# Side-chain requirements of a minibinder against IorB

A histidine near the end of a β-strand marks the site examined here on the bacterial indolepyruvate oxidoreductase subunit IorB. A methionine and a short loop follow it, and a helical surface lies alongside. All structures and all effects of sequence changes described below are computed predictions, not measurements.

Target sequence: MSNVKSVMIVGVGGQGTLLASRVLGSAMLSQGVDVKVSEVHGMSQRGGSVVTYVRYGDKVYSPIIAQGEADVLLAFEALEAARYLPWLKPEGTVVVNTQQMDPMPVVTGVAEYPKDILGKVREQGVKVVALDALGMAEEAGSSKAVNVVLIGAMAKKLDLPKEVWIDTIKETVPSKFIDMNLKAFELGYNADV

Starting binder, 94 residues: SKKEREAMLKKLVNFSVDVFLEMAENIPEFEIKFIVKNNRGDEEIYDLDADELKKMSRKELEDFFRDLILEFLKDTGSKPVDVEVEIQYELHNQ

Co-folded model of the target and the binder:
Amino acid sequence: MSNVKSVMIVGVGGQGTLLASRVLGSAMLSQGVDVKVSEVHGMSQRGGSVVTYVRYGDKVYSPIIAQGEADVLLAFEALEAARYLPWLKPEGTVVVNTQQMDPMPVVTGVAEYPKDILGKVREQGVKVVALDALGMAEEAGSSKAVNVVLIGAMAKKLDLPKEVWIDTIKETVPSKFIDMNLKAFELGYNADV
Amino acid sequence: SKKEREAMLKKLVNFSVDVFLEMAENIPEFEIKFIVKNNRGDEEIYDLDADELKKMSRKELEDFFRDLILEFLKDTGSKPVDVEVEIQYELHNQ
Repeated sequence: MSNVKSVMIVGVGGQGTLLASRVLGSAMLSQGVDVKVSEVHGMSQRGGSVVTYVRYGDKVYSPIIAQGEADVLLAFEALEAARYLPWLKPEGTVVVNTQQMDPMPVVTGVAEYPKDILGKVREQGVKVVALDALGMAEEAGSSKAVNVVLIGAMAKKLDLPKEVWIDTIKETVPSKFIDMNLKAFELGYNADV
Repeated sequence: SKKEREAMLKKLVNFSVDVFLEMAENIPEFEIKFIVKNNRGDEEIYDLDADELKKMSRKELEDFFRDLILEFLKDTGSKPVDVEVEIQYELHNQ
């Protein structure tokens, strides 16, 4: 039987989850393993979230991650981390941006954003890597680099050489943005969390 | 309302086009499937020809995915709010 690693990436539209999945997928593909990806969007069950499954290993039969199967949950904000926590293995790792994006009911005043979301996530006993990825992205040169900061923090937890991630980013992002994105990656990779 | 259903449909279409264009710009070779599902267990799976889709403008891609989703809605009696789109890729080393 092949050993398959599963990474779940969750965010809302416009947060750059597609670049994160592409960098992860390309980095793993460069190592000669089998890679399958699924990008899912729907309104009724997901509340406007974009959910990405990236699975890789010697042989991957399906891109779908079942509840309890994810090794890593990469969350672009705290609410998404909490929402999709059931997909994470008990010994899995959450990599989460501490930024809170109000869902539509909260923006319109119909509901309030839950307090201490990350505290409740930690109470579940999973490993939590929480960082101010927005602040780090701005330090790197653009708020749009939150995705690459998060990739850096995740990369620290995966068993792949740092230089593979760097080479993948260079090949994936537009050439004029390479230096900024490498800085964003370094900030996430070296974050003291 | 009809306006709400049209807005939801547009979101599903835009997502599908955005995902395809992101992949097409940065991955030279991949196999792609487009899947439309509802909450009653109905689904349709479309094996897409990436090379043909790469020839299309954004407007043509929007019309292409819209037509697939509309066909599913008609065949199953579904509303856009009850539908989920999924795009699966198999990446290939060159």

The binder's third strand pairs with the target strand, with V85, I87 and Y89 forming backbone hydrogen bonds to target H41, E39 and V37, respectively. Its first helix also lies against the site. Each design is compared with its parent, the best sequence so far, and every change is made in the binder.

## 1. E22->I and L91->N

In the parent, E22 on the first helix forms a salt bridge with target R22, and L91 on the third strand rests against target G25 and L29. Given both changes, the variant is expected to bind about as well as the parent, which is retained.

I22 has no steady contact, but the pose shifts. N91 makes a backbone hydrogen bond to target V37, while binder Y89 and H92 gain contacts with target E39 and K36, respectively. These gains may offset the losses.

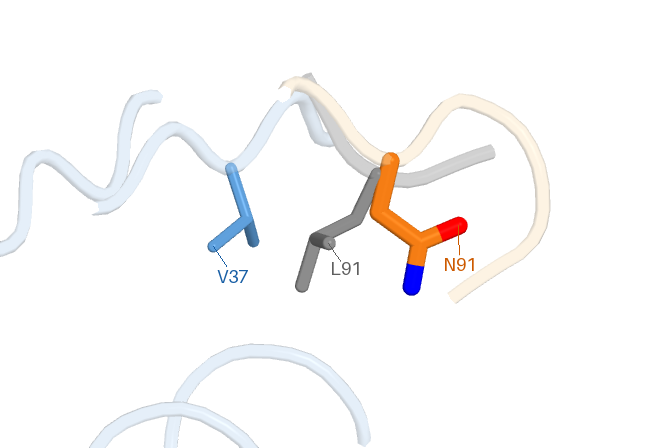
L91->N beside target V37, with the old binder laid onto the new pose, the old side chain gray, the new one orange and the target blue. Here and below, any dashes link polar atoms that lie close in one sampled model; the text goes by what most predictions agree on, which may be fewer bonds.

## 2. L12->E and E86->K

L12 on the first helix grazes target H41, while E86 on the third strand hydrogen-bonds to target S38 and lies against V40. Following these changes, the target is predicted to be bound far worse than by the parent.

No reliable pose emerges. A charge replacing leucine could disturb the helix's packing, and the charge reversal could disrupt the contact with target S38, but the two effects cannot be separated.

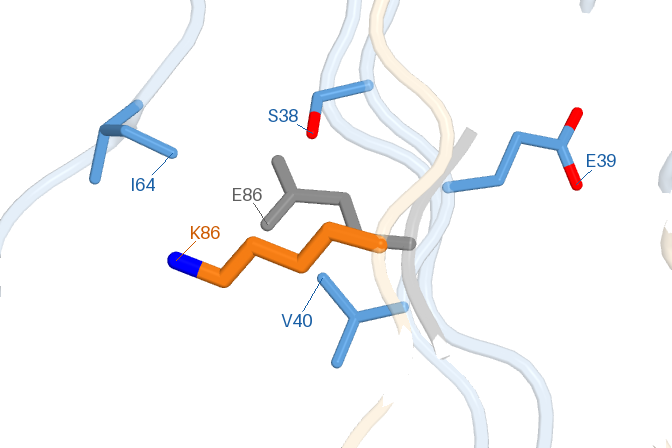
E86->K with target S38, E39, V40 and I64.

## 3. F15->A and D18->T

Both positions lie on the first helix, where F15 covers target E39, V40, H41 and V50, and D18 has no lasting contact. Predicted engagement of the target wanes in this variant.

A15 reaches only target H41, and T18 stays out of the interface. Loss of the broad aromatic surface is the likelier cause, although it is not tested alone.

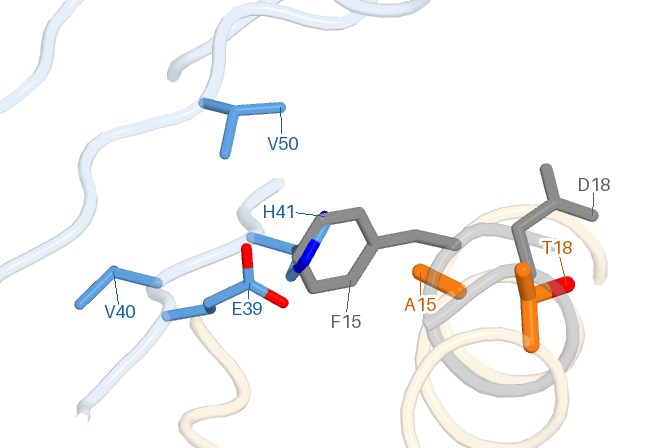
F15->A and D18->T with target E39, V40, H41 and V50.

## 4. F15->S and E84->D

The same phenylalanine is replaced, now together with third-strand E84, which touches target V40 and forms a salt bridge with R46. The variant's modelled binding is on par with the parent's, and neither change is kept.

S15 retains only target H41. The shorter D84 meets target G42 and hydrogen-bonds to M43 and S44. Binder S16 also gains a hydrogen bond to target H41, and binder V83 pairs with the backbone of target M43. This polar network plausibly compensates for the missing ring.

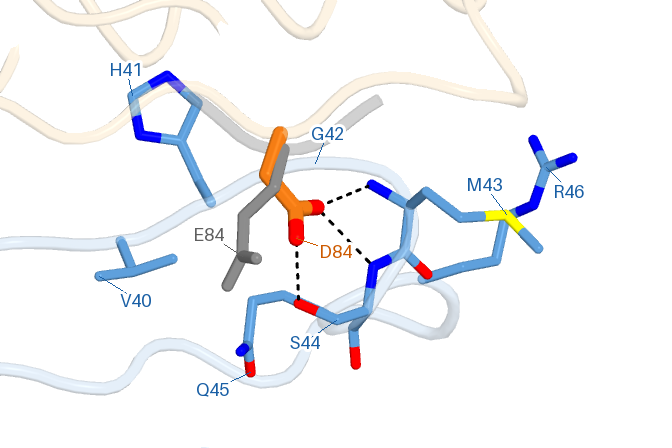
E84->D with the target segment from V40 to R46.

## 5. V85->K

V85, in the third strand, shares a backbone hydrogen bond with target H41. Assuming the binder acquires lysine here, the complex is predicted to be far less stable.

The binder can no longer be placed with confidence. Lysine has the same backbone groups, so the side chain is the probable cause: a long, charged residue may not fit where compact valine supports the strand.

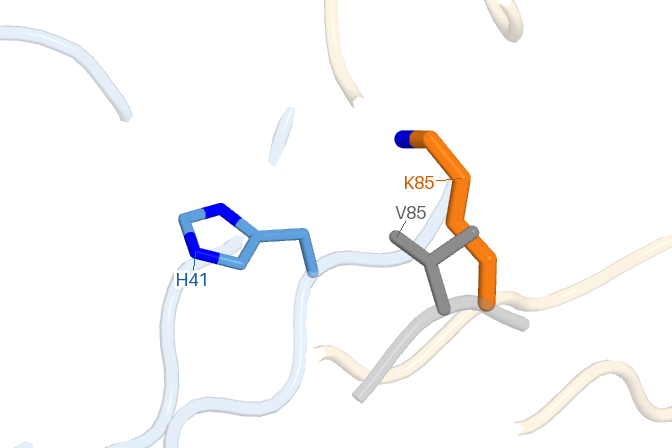
V85->K with target H41.

## 6. V85->T

The valine paired with target H41 now becomes threonine, which has nearly the same shape. This change counts as a loss for predicted binding, though a smaller one than with lysine.

The backbone bond survives, so the contacts do not explain the decline. Taken together, the two substitutions suggest that this position needs a nonpolar side chain, and that β-branching alone is insufficient.

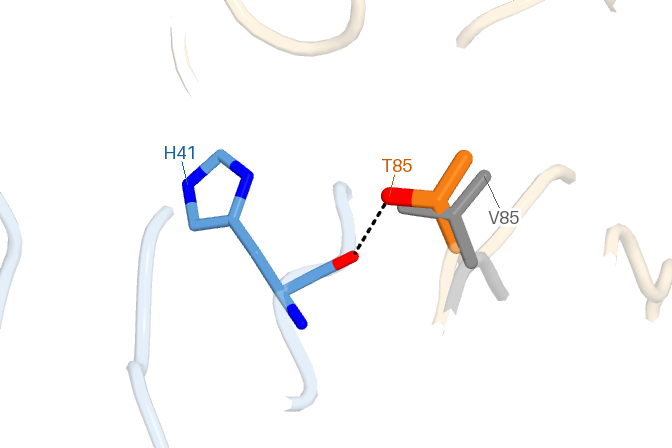
V85->T with target H41.

## 7. Q88->D

Q88, on the third strand, leans on P63 in a target loop. Given aspartate here, the variant is expected to surpass the parent in binding, and it becomes the new parent.

D88 sits against target S38 and hydrogen-bonds to it. The pose shifts, bringing binder M23 onto target E39 and letting binder D82 and V83 hydrogen-bond to the backbone of target M43. A short acceptor seems well matched to the nearby serine, and the extended strand pairing probably contributes.

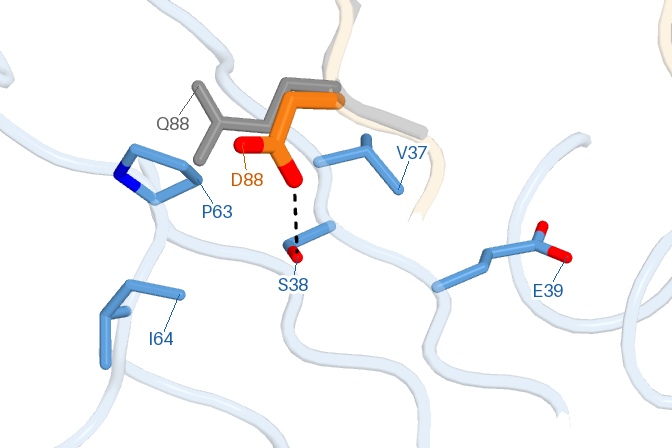
Q88->D with target V37, S38, E39, P63 and I64.

## 8. E84->W and V85->T

In the new parent, E84 touches target V40, and V85 still pairs with target H41. Following both changes, the target is predicted to be bound worse than by the parent.

W84 covers target V40 and G42, and T85 keeps the backbone bond. Threonine alone is unfavorable in design 6 and may account for this result too, leaving the effect of tryptophan unresolved.

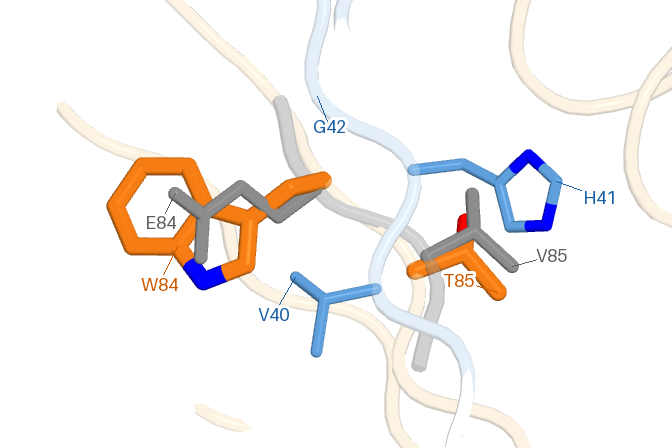
E84->W and V85->T with target V40, H41 and G42.

## 9. V19->T and H92->E

V19 on the first helix now rests on target H41, while H92 in the terminal loop brushes target L29. Predicted engagement persists essentially unchanged, and the parent stays.

Both replacements preserve these contacts. Target E39 gains a hydrogen bond from binder Y89 but loses its contact with binder M23. Threonine apparently imitates valine adequately here, unlike at position 85.

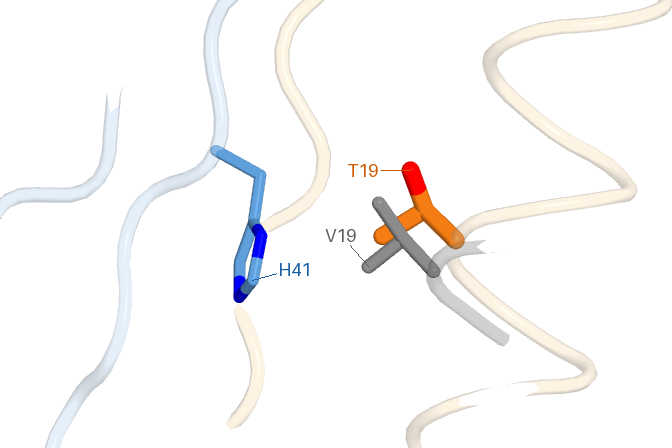
V19->T with target H41.

## 10. I45->V

I45 lies in the binder's second strand, without steady contact with the target. The valine variant's computed binding is level with the parent's, and the change is not adopted.

V45 likewise stays out of the interface, and the fold presumably tolerates the slightly smaller hydrophobic side chain.

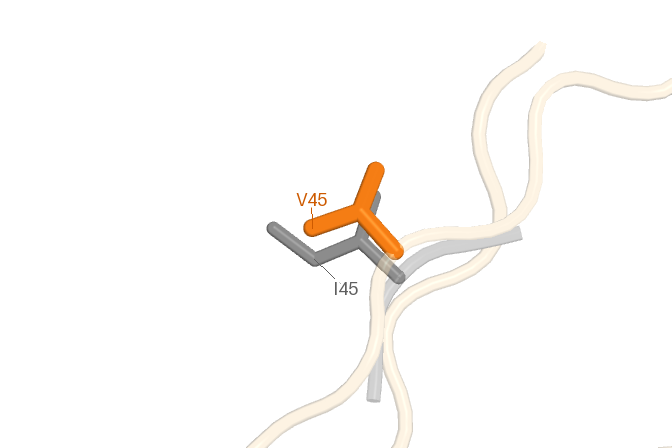
I45->V, with no target residue near enough to draw.

## 11. L91->F

L91 contacts target G25, L29 and V35 and makes a backbone hydrogen bond to V35. If the binder acquires phenylalanine here, the complex is predicted to be about as stable as before, so leucine remains.

The ring additionally reaches target R22, S26 and V37, and binder Y89 hydrogen-bonds to target S21. However, the backbone bond to target V35 is no longer seen, which may cancel the benefit of broader packing.

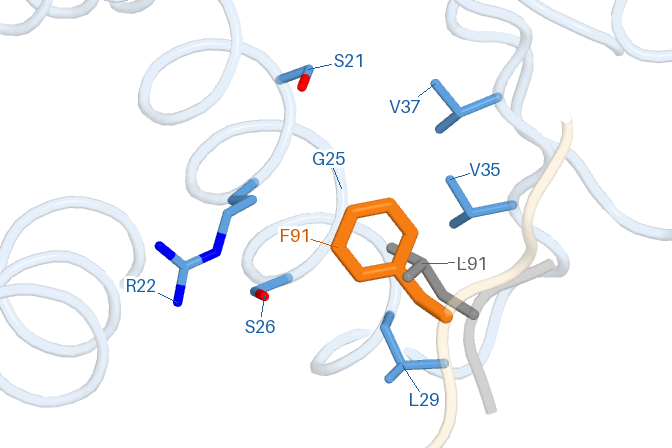
L91->F with target S21, R22, G25, S26, L29, V35 and V37.

## 12. V83->N

V83, early in the third strand, pairs with the backbone of target M43. Asparagine here amounts to a large loss for predicted binding.

The pose shifts, and N83 only skims target M43. Binder D82 loses its hydrogen bond to that residue, while binder M23 and N26 leave target E39 and L18, respectively. Asparagine is polar and a poorer strand former than valine, so it may loosen this end of the strand and displace the helix.

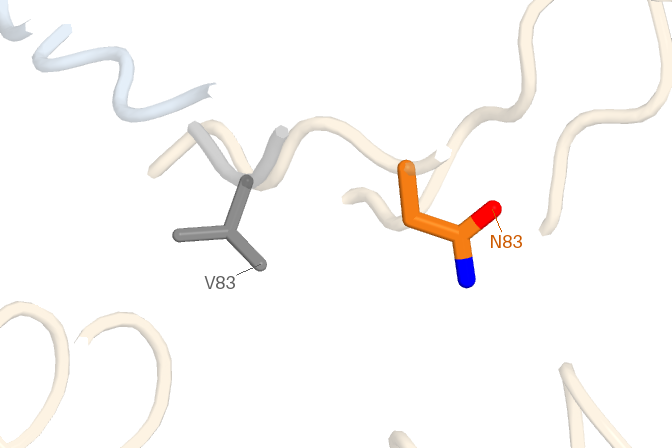
V83->N, with the old binder laid onto the new pose and no target residue near enough to draw.

## 13. D88->N and L91->M

D88 hydrogen-bonds to target S38, and L91 sits against target G25, L29 and V35. Given both changes, the variant is expected to bind better than the parent, and both are carried forward.

N88 keeps the bond to target S38 and also touches P63. M91 exchanges target L29 for V37 while preserving the backbone bond to V35. The neutral amide may suit the proline's surroundings, and flexible methionine may pack without straining the strand, but neither can be credited alone.

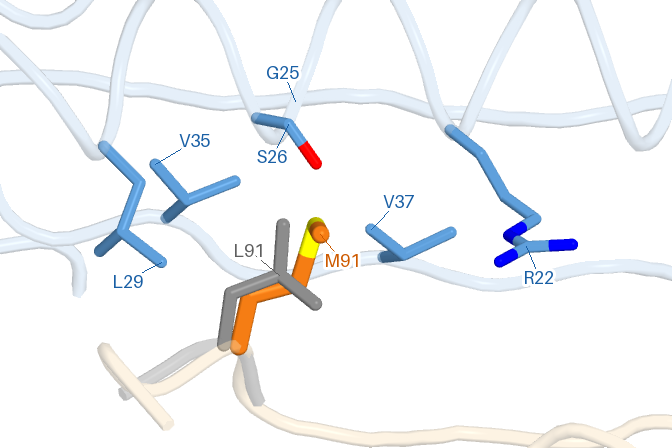
L91->M with target R22, G25, S26, L29, V35 and V37.

## 14. V81->T

V81, in the loop before the third strand, has no persistent target contact. With threonine here, the target is predicted to be bound far worse than by the parent.

T81 makes only glancing contact with target M43, yet the pose shifts. Binder K11 and L12 lose that methionine, L12 moves onto target H41, and binder F15 slides from target G42 toward E39 and V40. The valine may position the helix through packing within the binder.

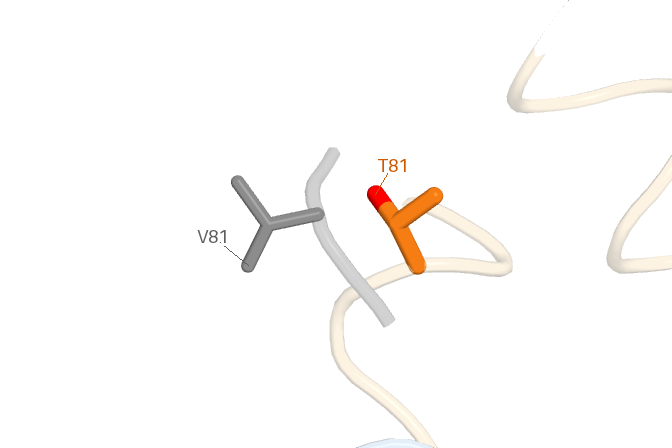
V81->T, with no target residue near enough to draw.

## 15. E22->L

E22, originally paired with target R22, only grazes target L18 in the current parent. Predicted engagement intensifies in the leucine variant, and the change is kept.

L22 merely brushes target Q15. Elsewhere, binder M8 gains contacts with target S44 and Q45, while binder D82 loses its hydrogen bond to target M43. Local contacts do not explain the gain. Leucine may favor the helix while removing an unpaired charge, whereas the isoleucine of design 1 is β-branched and replaces an intact salt bridge.

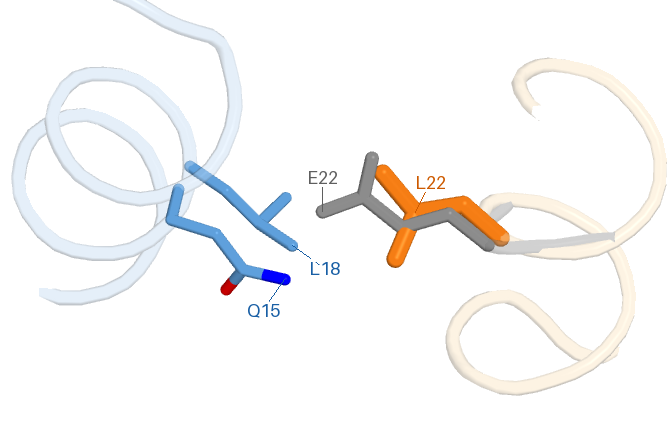
E22->L with target Q15 and L18.

## What the target favors

Design 15 is the best overall and is predicted to bind far better than the start, with a confidently modelled interface. It carries E22->L, Q88->N (by way of aspartate) and L91->M.

Final sequence: SKKEREAMLKKLVNFSVDVFLLMAENIPEFEIKFIVKNNRGDEEIYDLDADELKKMSRKELEDFFRDLILEFLKDTGSKPVDVEVEINYEMHNQ

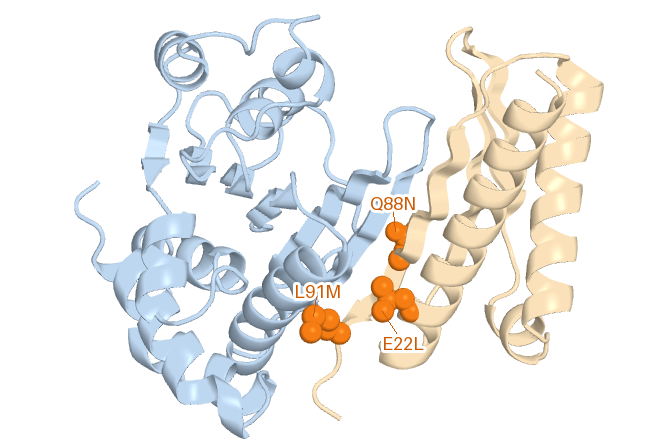
The final complex, with the target pale blue, the binder pale orange and the side chains that differ from the start as orange spheres.

The predictions favor a long paired strand, in which binder positions 83, 85, 87, 89 and 91 form backbone hydrogen bonds with target M43, H41, E39, V37 and V35, respectively. Side chains matter even where the contact runs through the backbone or is absent: valine is preferred at 81, 83 and 85 over every polar replacement tried. Position 88 favors a short hydrogen-bonding partner for target S38. Position 91 accommodates a flexible hydrophobic residue, with no evident reward for aromatic bulk.

On the binder's helix, K11, L12, F15 and V19 cover the target from H41 to M43. Position 15 appears to prefer a large aromatic residue unless other contacts compensate, and leucine is favored at 22 once the salt bridge is gone. The predictions argue against combining glutamate at 12 with lysine at 86 and, most consistently, against polar substitutions for the valines in and just before the pairing strand.